# Side-chain replacements in a nanobody against a mycobacterial dehydratase

The target is a putative pterin-4-alpha-carbinolamine dehydratase from Mycobacterium.

Target sequence: MTVSTPEQHEQRASHDASEGKHNVCQGRLAALADAAVSEKLGALPGWQLLDMRLSRAFQCTNFDQSIDFMNRVASIANDINHHPDIAVLDKRSVRVTAWTRKLGYLTDIDFDLAASVEAMYATEFADRPAR

Starting nanobody, numbered sequentially along the chain: QLQLVETGGGLVKPGGSLRLSCVVSDFNINFFAMAWVRQAPGKELEWVSTIIAFAGTTYYEDSVRGRFTISTDNAKNTLYLQMSSLKPEDTAVYYCARAYILSPTDIESLSPWGQGTQVTVSS

Computed backbone of the complex, before any changes:
Amino acid sequence: MTVSTPEQHEQRASHDASEGKHNVCQGRLAALADAAVSEKLGALPGWQLLDMRLSRAFQCTNFDQSIDFMNRVASIANDINHHPDIAVLDKRSVRVTAWTRKLGYLTDIDFDLAASVEAMYATEFADRPAR
Amino acid sequence: QLQLVETGGGLVKPGGSLRLSCVVSDFNINFFAMAWVRQAPGKELEWVSTIIAFAGTTYYEDSVRGRFTISTDNAKNTLYLQMSSLKPEDTAVYYCARAYILSPTDIESLSPWGQGTQVTVSS
């Protein structure tokens, strides 16, 4: 007999499990306090708050690479079911901007998206001169 | 349909070894933190280990440090847990799960999860 799923386990273990339920958390928003936003932002060099949204511009070597990078960001967004604004600007700059639309604020998912985009950039776009 | 599938569990004597595998089909594991957690009979879920593959960073719960090794194979999109020097208290259902890179050991943030594989360490 296998043990219960993480959602069921979390519900048994904690009263605040409704906010900690992994399956529910993907479909449920938990707004971050300002102190938590500041702490998490400090872990993401290069990202900044613009109009209460988590944003960073990525430099690419040419337009085709910019489009490729945009598509890779889209793939990550689809994987976690959370979608940022993505804009190719001036041919070789791609700006990624994340927030949780239901709240107009940031949640943990916005920061997870940003961290995953960083991982993808570092892994697949590492052939850039300035890394 | 199933995003994470664990295999490699079984019955092993104390001091033995097993390697667990988790094949991931719906996302690239190199862009996320990936974790192993376990649940022993009658106990709560316990975080075991996390890897952030692109950063080369690994984390281990104290009781498994030095005995378990987490790793990945990017070409196969597969997460591994090599378990050595197994003890009866390692008996549990083992799950793989995706974790947050910025909260890599937080069991409350794990999603999605696999269906688990049973590990039994017994004489």

Nothing here has been measured: all structures and outcomes are computed predictions.

1. What happens when the binder changes phenylalanine 27 to arginine and serine 103 to glutamate? Prediction: the mutant ranks far worse than the starting design, which remains the baseline. Phe27 in CDR1 rests against the target's Asp79, while Ser103 in CDR3 only grazes its Lys40. The new charges look complementary to those neighbours, yet the mutant has no reliable placement on the target, and neither replacement can be blamed alone.

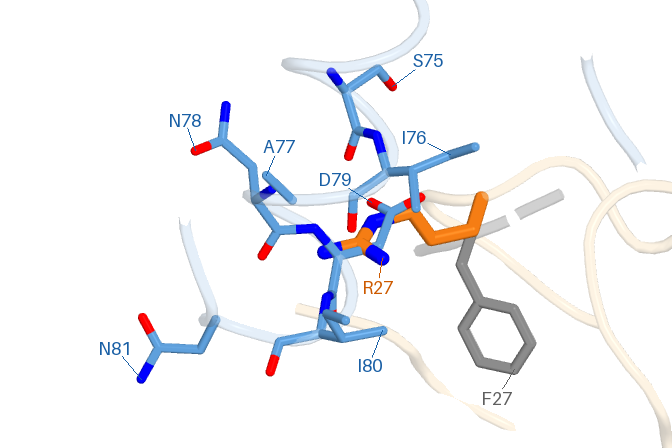
Phenylalanine 27 to arginine, overlaid on the earlier pose near target Asp79, with the old side chain gray, the new one orange and target residues blue. Each close-up shows one of several predicted models, with close polar atoms joined by dashes; the description keeps to bonds found in a majority of the models.

2. How does changing phenylalanine 31 to valine affect the design? Prediction: it ranks worse. In CDR1, Phe31 lies across the target's helical residues Ile76, Met120, Thr123 and Glu124, and makes a backbone hydrogen bond to Ser116. Valine is also hydrophobic but probably too short to cover that patch, and the mutant's position is uncertain.

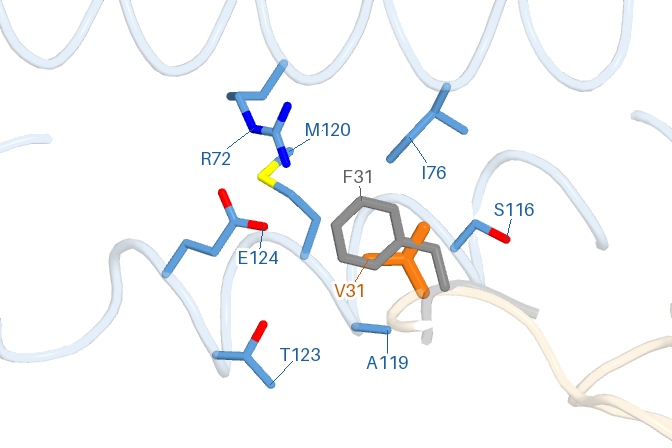
Phenylalanine 31 to valine, with target Ile76, Met120, Thr123 and Glu124.

3. What about the next position, with phenylalanine 32 to leucine? Prediction: a far worse rank. The Phe32 ring sits against the target's Ile80 and Ser116. With leucine, no convincing complex emerges, which suggests that hydrophobicity alone is not enough here.

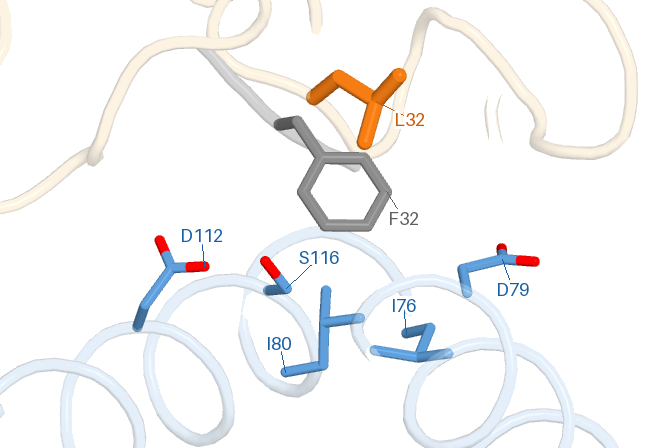
Phenylalanine 32 to leucine, overlaid on the earlier pose near target Ile80 and Ser116.

4. What does leucine 110 to methionine do in CDR3? Prediction: this mutant ranks far better and becomes the baseline. Leu110 only brushes target His22, and Met110 is just as marginal beside target Ala13, but the whole binder shifts. Its framework Gln39 gains a hydrogen bond to the backbone of target Ser4, and its Asn30 and Phe54 settle against Thr123 and Ala122, respectively. Meanwhile, binder Phe31 loses Thr123, Tyr100 loses Asp108 and Leu102 loses Leu44. Flexible methionine may permit a better overall fit, though its own contacts do not explain the gain.

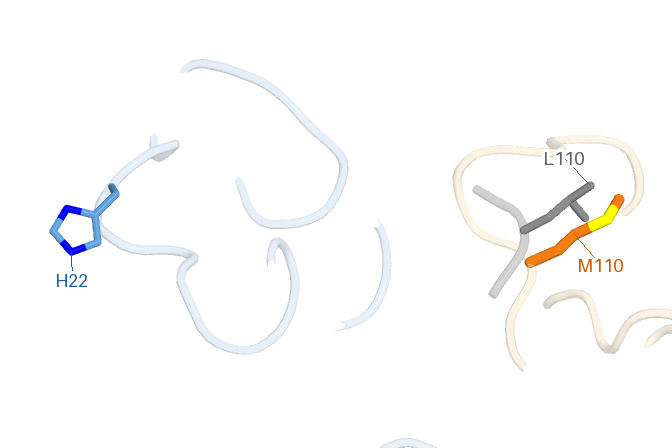
Leucine 110 to methionine, with target His22.

5. How does phenylalanine 32 to tyrosine combine with tyrosine 100 to glycine? Prediction: the pair ranks worse. Tyr32 keeps the contact with target Ile80, reaches Ser116 and hydrogen bonds to Asp79. In CDR3, however, Tyr100 lies against the target's Arg28, Ile80, Ile109 and Asp112, whereas glycine just skims Asp112. Losing that ring plausibly outweighs the gains, even though binder Leu102 and Ser103 pick up hydrogen bonds to Asp112.

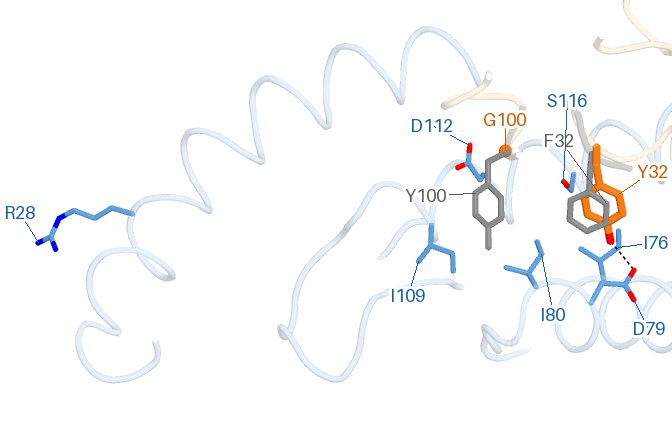
Phenylalanine 32 to tyrosine and tyrosine 100 to glycine, with target Arg28, Asp79, Ile80 and Asp112.

6. What follows from phenylalanine 32 to methionine plus serine 111 to histidine? Prediction: the design ranks far worse. Met32 still meets target Ile80, while His111 in CDR3 trades serine's faint contacts with target Glu10 and Ala13 for closer ones with Cys25 and Gln26. The binder moves, gaining CDR1 contacts with Asp79 but separating its Tyr100 from Ile80, Asn30 from Thr123 and Phe54 from Ala122. Either replacement could drive this shift.

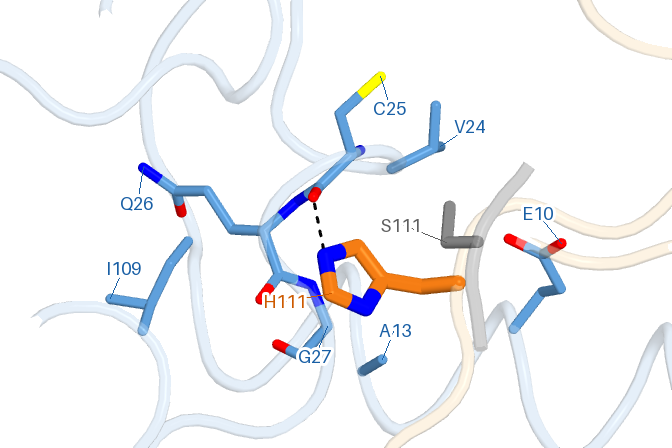
Serine 111 to histidine, with target Glu10, Ala13, Cys25 and Gln26.

7. What if tyrosine 100 to valine comes with serine 109 to glycine? Prediction: it ranks far worse than the baseline. Both original residues touch the target's Arg28, and the mutant cannot be placed with confidence. Valine lacks the ring's reach and glycine may loosen CDR3, but their effects cannot be separated.

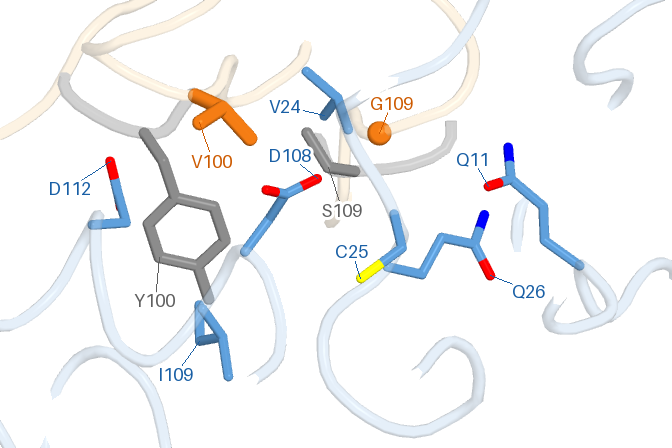
Tyrosine 100 to valine and serine 109 to glycine, with target Gln26, Ile109 and Asp112.

8. How does tyrosine 100 to asparagine fare alone? Prediction: it ranks far worse. No dependable pose remains. A small polar amide probably cannot replace a ring that covers the target's hydrophobic Ile80 and Ile109 while also reaching Arg28 and Asp112. This time the loss belongs to position 100 alone.

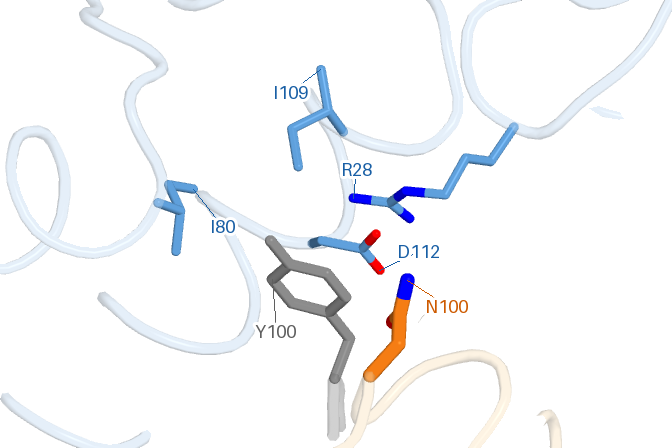
Tyrosine 100 to asparagine, overlaid on the earlier pose near target Arg28, Ile80, Ile109 and Asp112.

9. And phenylalanine 32 to tyrosine by itself? Prediction: the mutant ranks far worse. Phe32 leans on target Ile80 in the baseline, and adding a hydroxyl leaves the complex poorly defined. The same tyrosine hydrogen bonds to target Asp79 in mutant 5, so it can fit, and the contacts do not explain this drop.

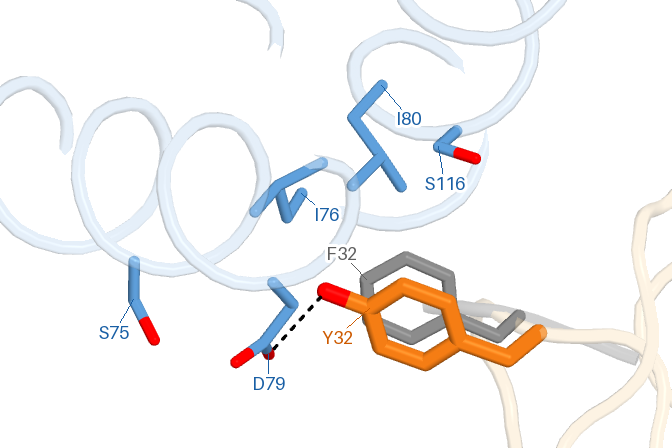
Phenylalanine 32 to tyrosine, with target Asp79, Ile80 and Ser116.

10. Where does phenylalanine 31 to tyrosine with tyrosine 100 to asparagine land? Prediction: it ranks worse. Tyr31 keeps the old ring's contacts and adds hydrogen bonds to the target's Arg72 and Glu124. Asn100 retains only target Asp112, and binder Ser109 and Asn30 lose Arg28 and Thr123. The drop is smaller than with Asn100 alone in mutant 8, suggesting that Tyr31 partly compensates.

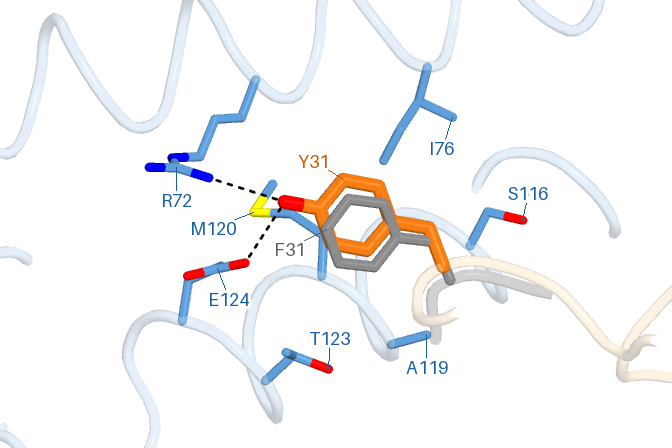
Phenylalanine 31 to tyrosine, with target Arg72, Ile76, Met120 and Glu124.

11. What comes of pairing phenylalanine 32 to tyrosine with phenylalanine 54 to alanine? Prediction: the pair ranks better, and both replacements join the baseline. Tyr32 keeps target Ile80, adds Ser116 and hydrogen bonds to Asp79, whose carboxylate suits a hydroxyl. In CDR2, Ala54 holds on to target Ala119 but gives up Ala122. Only Ala54 distinguishes this design from mutant 9, so the smaller residue helps when Tyr32 is present, perhaps by giving the binder room to settle.

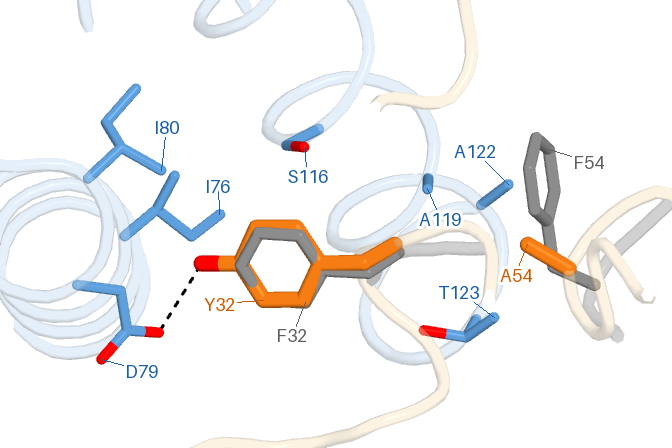
Phenylalanine 32 to tyrosine and phenylalanine 54 to alanine, with target Asp79, Ile80, Ala119 and Ala122.

12. How do phenylalanine 31 to leucine and serine 111 to lysine compare with the baseline? Prediction: the mutant ranks about the same and is not carried forward. Leu31 keeps the target's Ile76, Met120 and Ser116 but loses Arg72 and Glu124. Lys111 reaches target Ser14, where serine has no steady partner. Elsewhere, binder Asn28 hydrogen bonds to Glu124 and binder Asp106 forms a salt bridge with Arg28, so gains and losses may cancel.

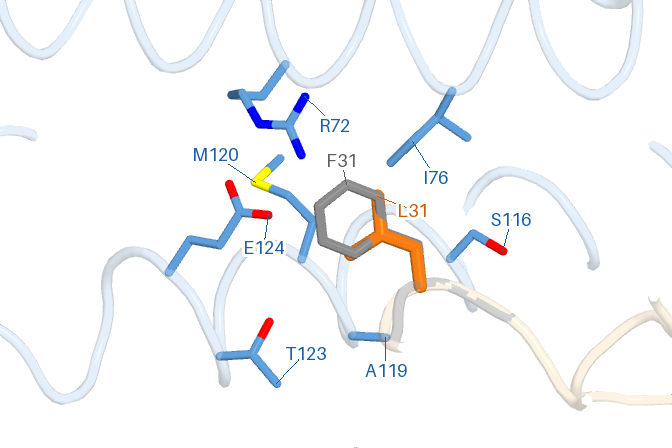
Phenylalanine 31 to leucine, with target Arg72, Ile76, Met120 and Glu124.

13. What is the effect of leucine 102 to histidine in CDR3? Prediction: a far worse rank. Leu102 nestles against the target's Phe111 and Ala115. Histidine keeps both and adds Leu44, but these neighbours are all nonpolar. The likely cost is burying polar ring nitrogens without hydrogen bond partners.

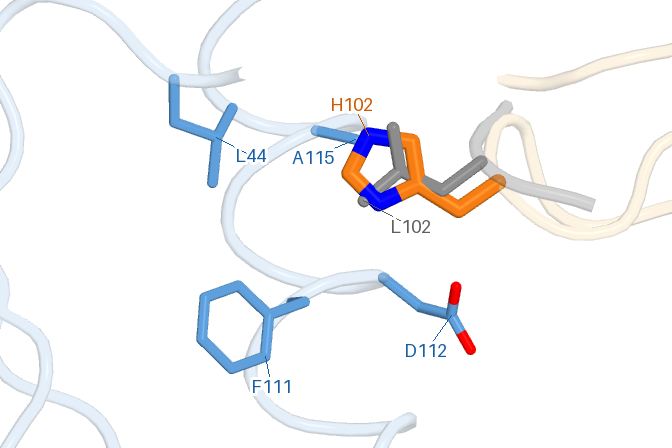
Leucine 102 to histidine, with target Leu44, Phe111 and Ala115.

14. What about asparagine 30 to serine alongside tyrosine 100 to glutamate? Prediction: together they rank far worse. Asn30 normally touches target Thr123, but the mutant yields no trustworthy pose to compare. Glutamate removes the Tyr100 ring and would bring a negative charge near target Asp112. That makes it the likelier cause, although Ser30 may contribute.

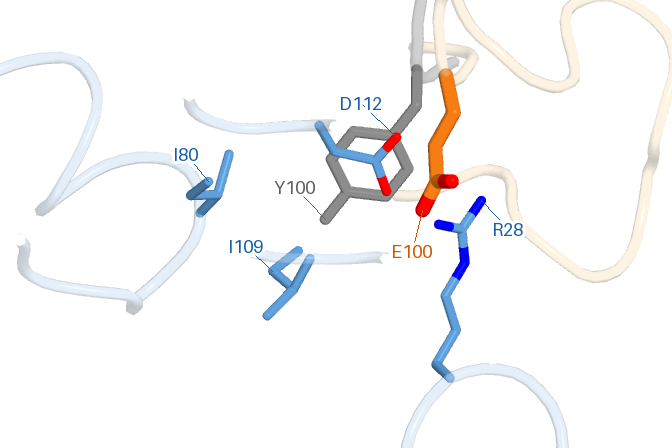
Tyrosine 100 to glutamate, overlaid on the earlier pose near target Arg28, Ile80, Ile109 and Asp112.

15. How does the design respond to arginine 98 to tyrosine and serine 109 to aspartate? Prediction: it ranks far worse. In the baseline's CDR3, Arg98 hydrogen bonds to the backbone of target Asp79, and Ser109 lies against target Arg28. Tyrosine may be unable to reproduce the reach of flexible arginine. Aspartate could in principle pair with Arg28, but the mutant's placement is too uncertain to judge either replacement.

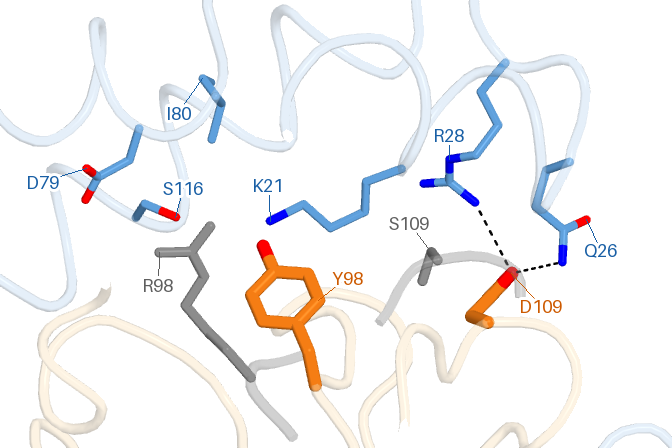
Arginine 98 to tyrosine and serine 109 to aspartate, with target Arg28 and Asp79.

16. What happens with serine 103 to isoleucine? Prediction: this one ranks worse. Ser103 hydrogen bonds to the target's Arg28. Isoleucine still touches that residue but has no hydroxyl, so the charged arginine appears to prefer a polar partner here.

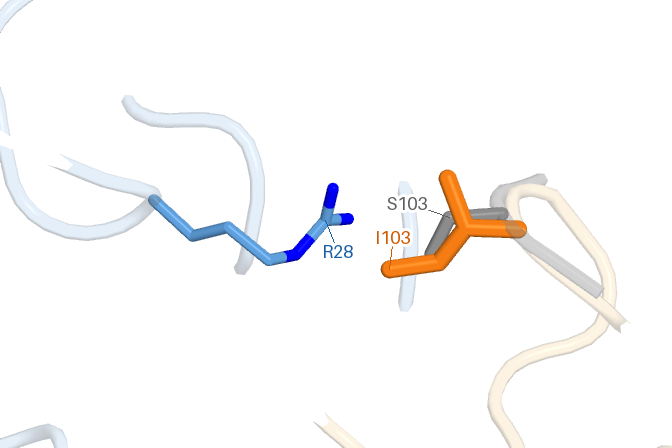
Serine 103 to isoleucine, with target Arg28.

17. How does asparagine 30 to glycine fare with phenylalanine 31 to tyrosine? Prediction: the mutant ranks better and takes over as the baseline. Tyr31 loses target Arg72, keeps Ile76, Met120 and Ser116, and adds a hydrogen bond to Glu124. Gly30 exchanges asparagine's contact with target Thr123 for a light brush with Thr123 and Ala119, while binder Glu108 comes against target His9. A useful hydroxyl agrees with mutant 10, but glycine's flexibility may share the credit.

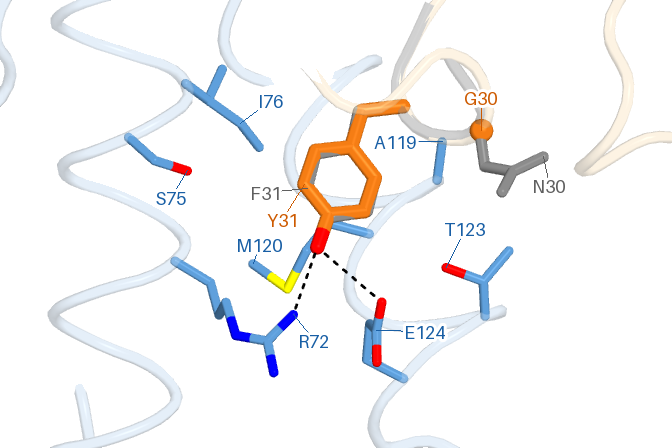
Asparagine 30 to glycine and phenylalanine 31 to tyrosine, with target Ile76, Met120, Thr123 and Glu124.

18. What does tyrosine 32 to leucine do? Prediction: it ranks far worse. Tyr32 rests against the target's Asp79 and Ser116 and hydrogen bonds to the aspartate. Leucine offers neither a flat ring nor a hydroxyl, which may be why, as in mutant 3, no well-defined complex appears.

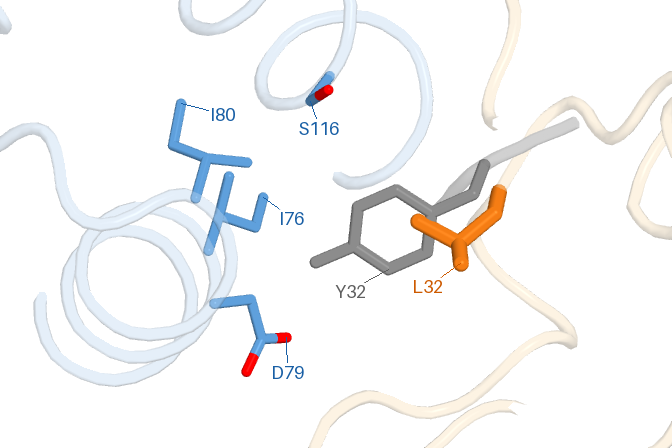
Tyrosine 32 to leucine, with target Asp79, Ile80 and Ser116.

The best design overall is mutant 17, which ranks far better than the start and has a confidently predicted interface. It carries asparagine 30 to glycine, phenylalanine 31 to tyrosine, phenylalanine 32 to tyrosine, phenylalanine 54 to alanine and leucine 110 to methionine.

Final sequence: QLQLVETGGGLVKPGGSLRLSCVVSDFNIGYYAMAWVRQAPGKELEWVSTIIAAAGTTYYEDSVRGRFTISTDNAKNTLYLQMSSLKPEDTAVYYCARAYILSPTDIESMSPWGQGTQVTVSS

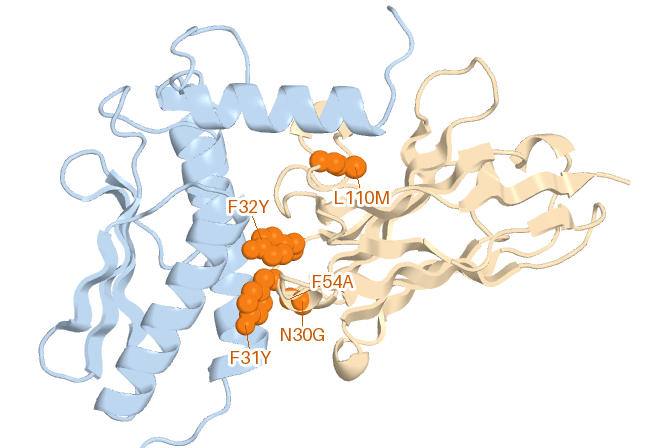
The final complex, with the target pale blue, the binder pale orange and side chains that differ from the start as orange spheres.

Against this target, the predictions favor aromatic side chains laid over its helices, with polar groups meeting nearby charges. In CDR1, position 31 suits a large residue covering target Ile76 and Met120, and tyrosine adds a hydrogen bond to Glu124. Position 32 favors a ring, though tyrosine facing target Asp79 ranks better only alongside the small Ala54.

In CDR3, they favor Tyr100 across the target's Arg28, Ile80, Ile109 and Asp112, nonpolar Leu102 against its Phe111 and Ala115, and polar Ser103 beside its Arg28. Met110 is preferred despite little direct contact. The best design also keeps Arg98 at the backbone of target Asp79 and Ser109 at Arg28. Its Glu108 forms a salt bridge with target Arg12, and framework residues including Gln39 and Trp113 meet the target's N-terminal stretch, though no mutant tests those positions.

The predictions argue against small or acidic residues at binder position 100, valine at 31, leucine at 32, histidine at 102 and isoleucine at 103. They also favor judging replacements in combination, since the same side chain can rank very differently when another position changes.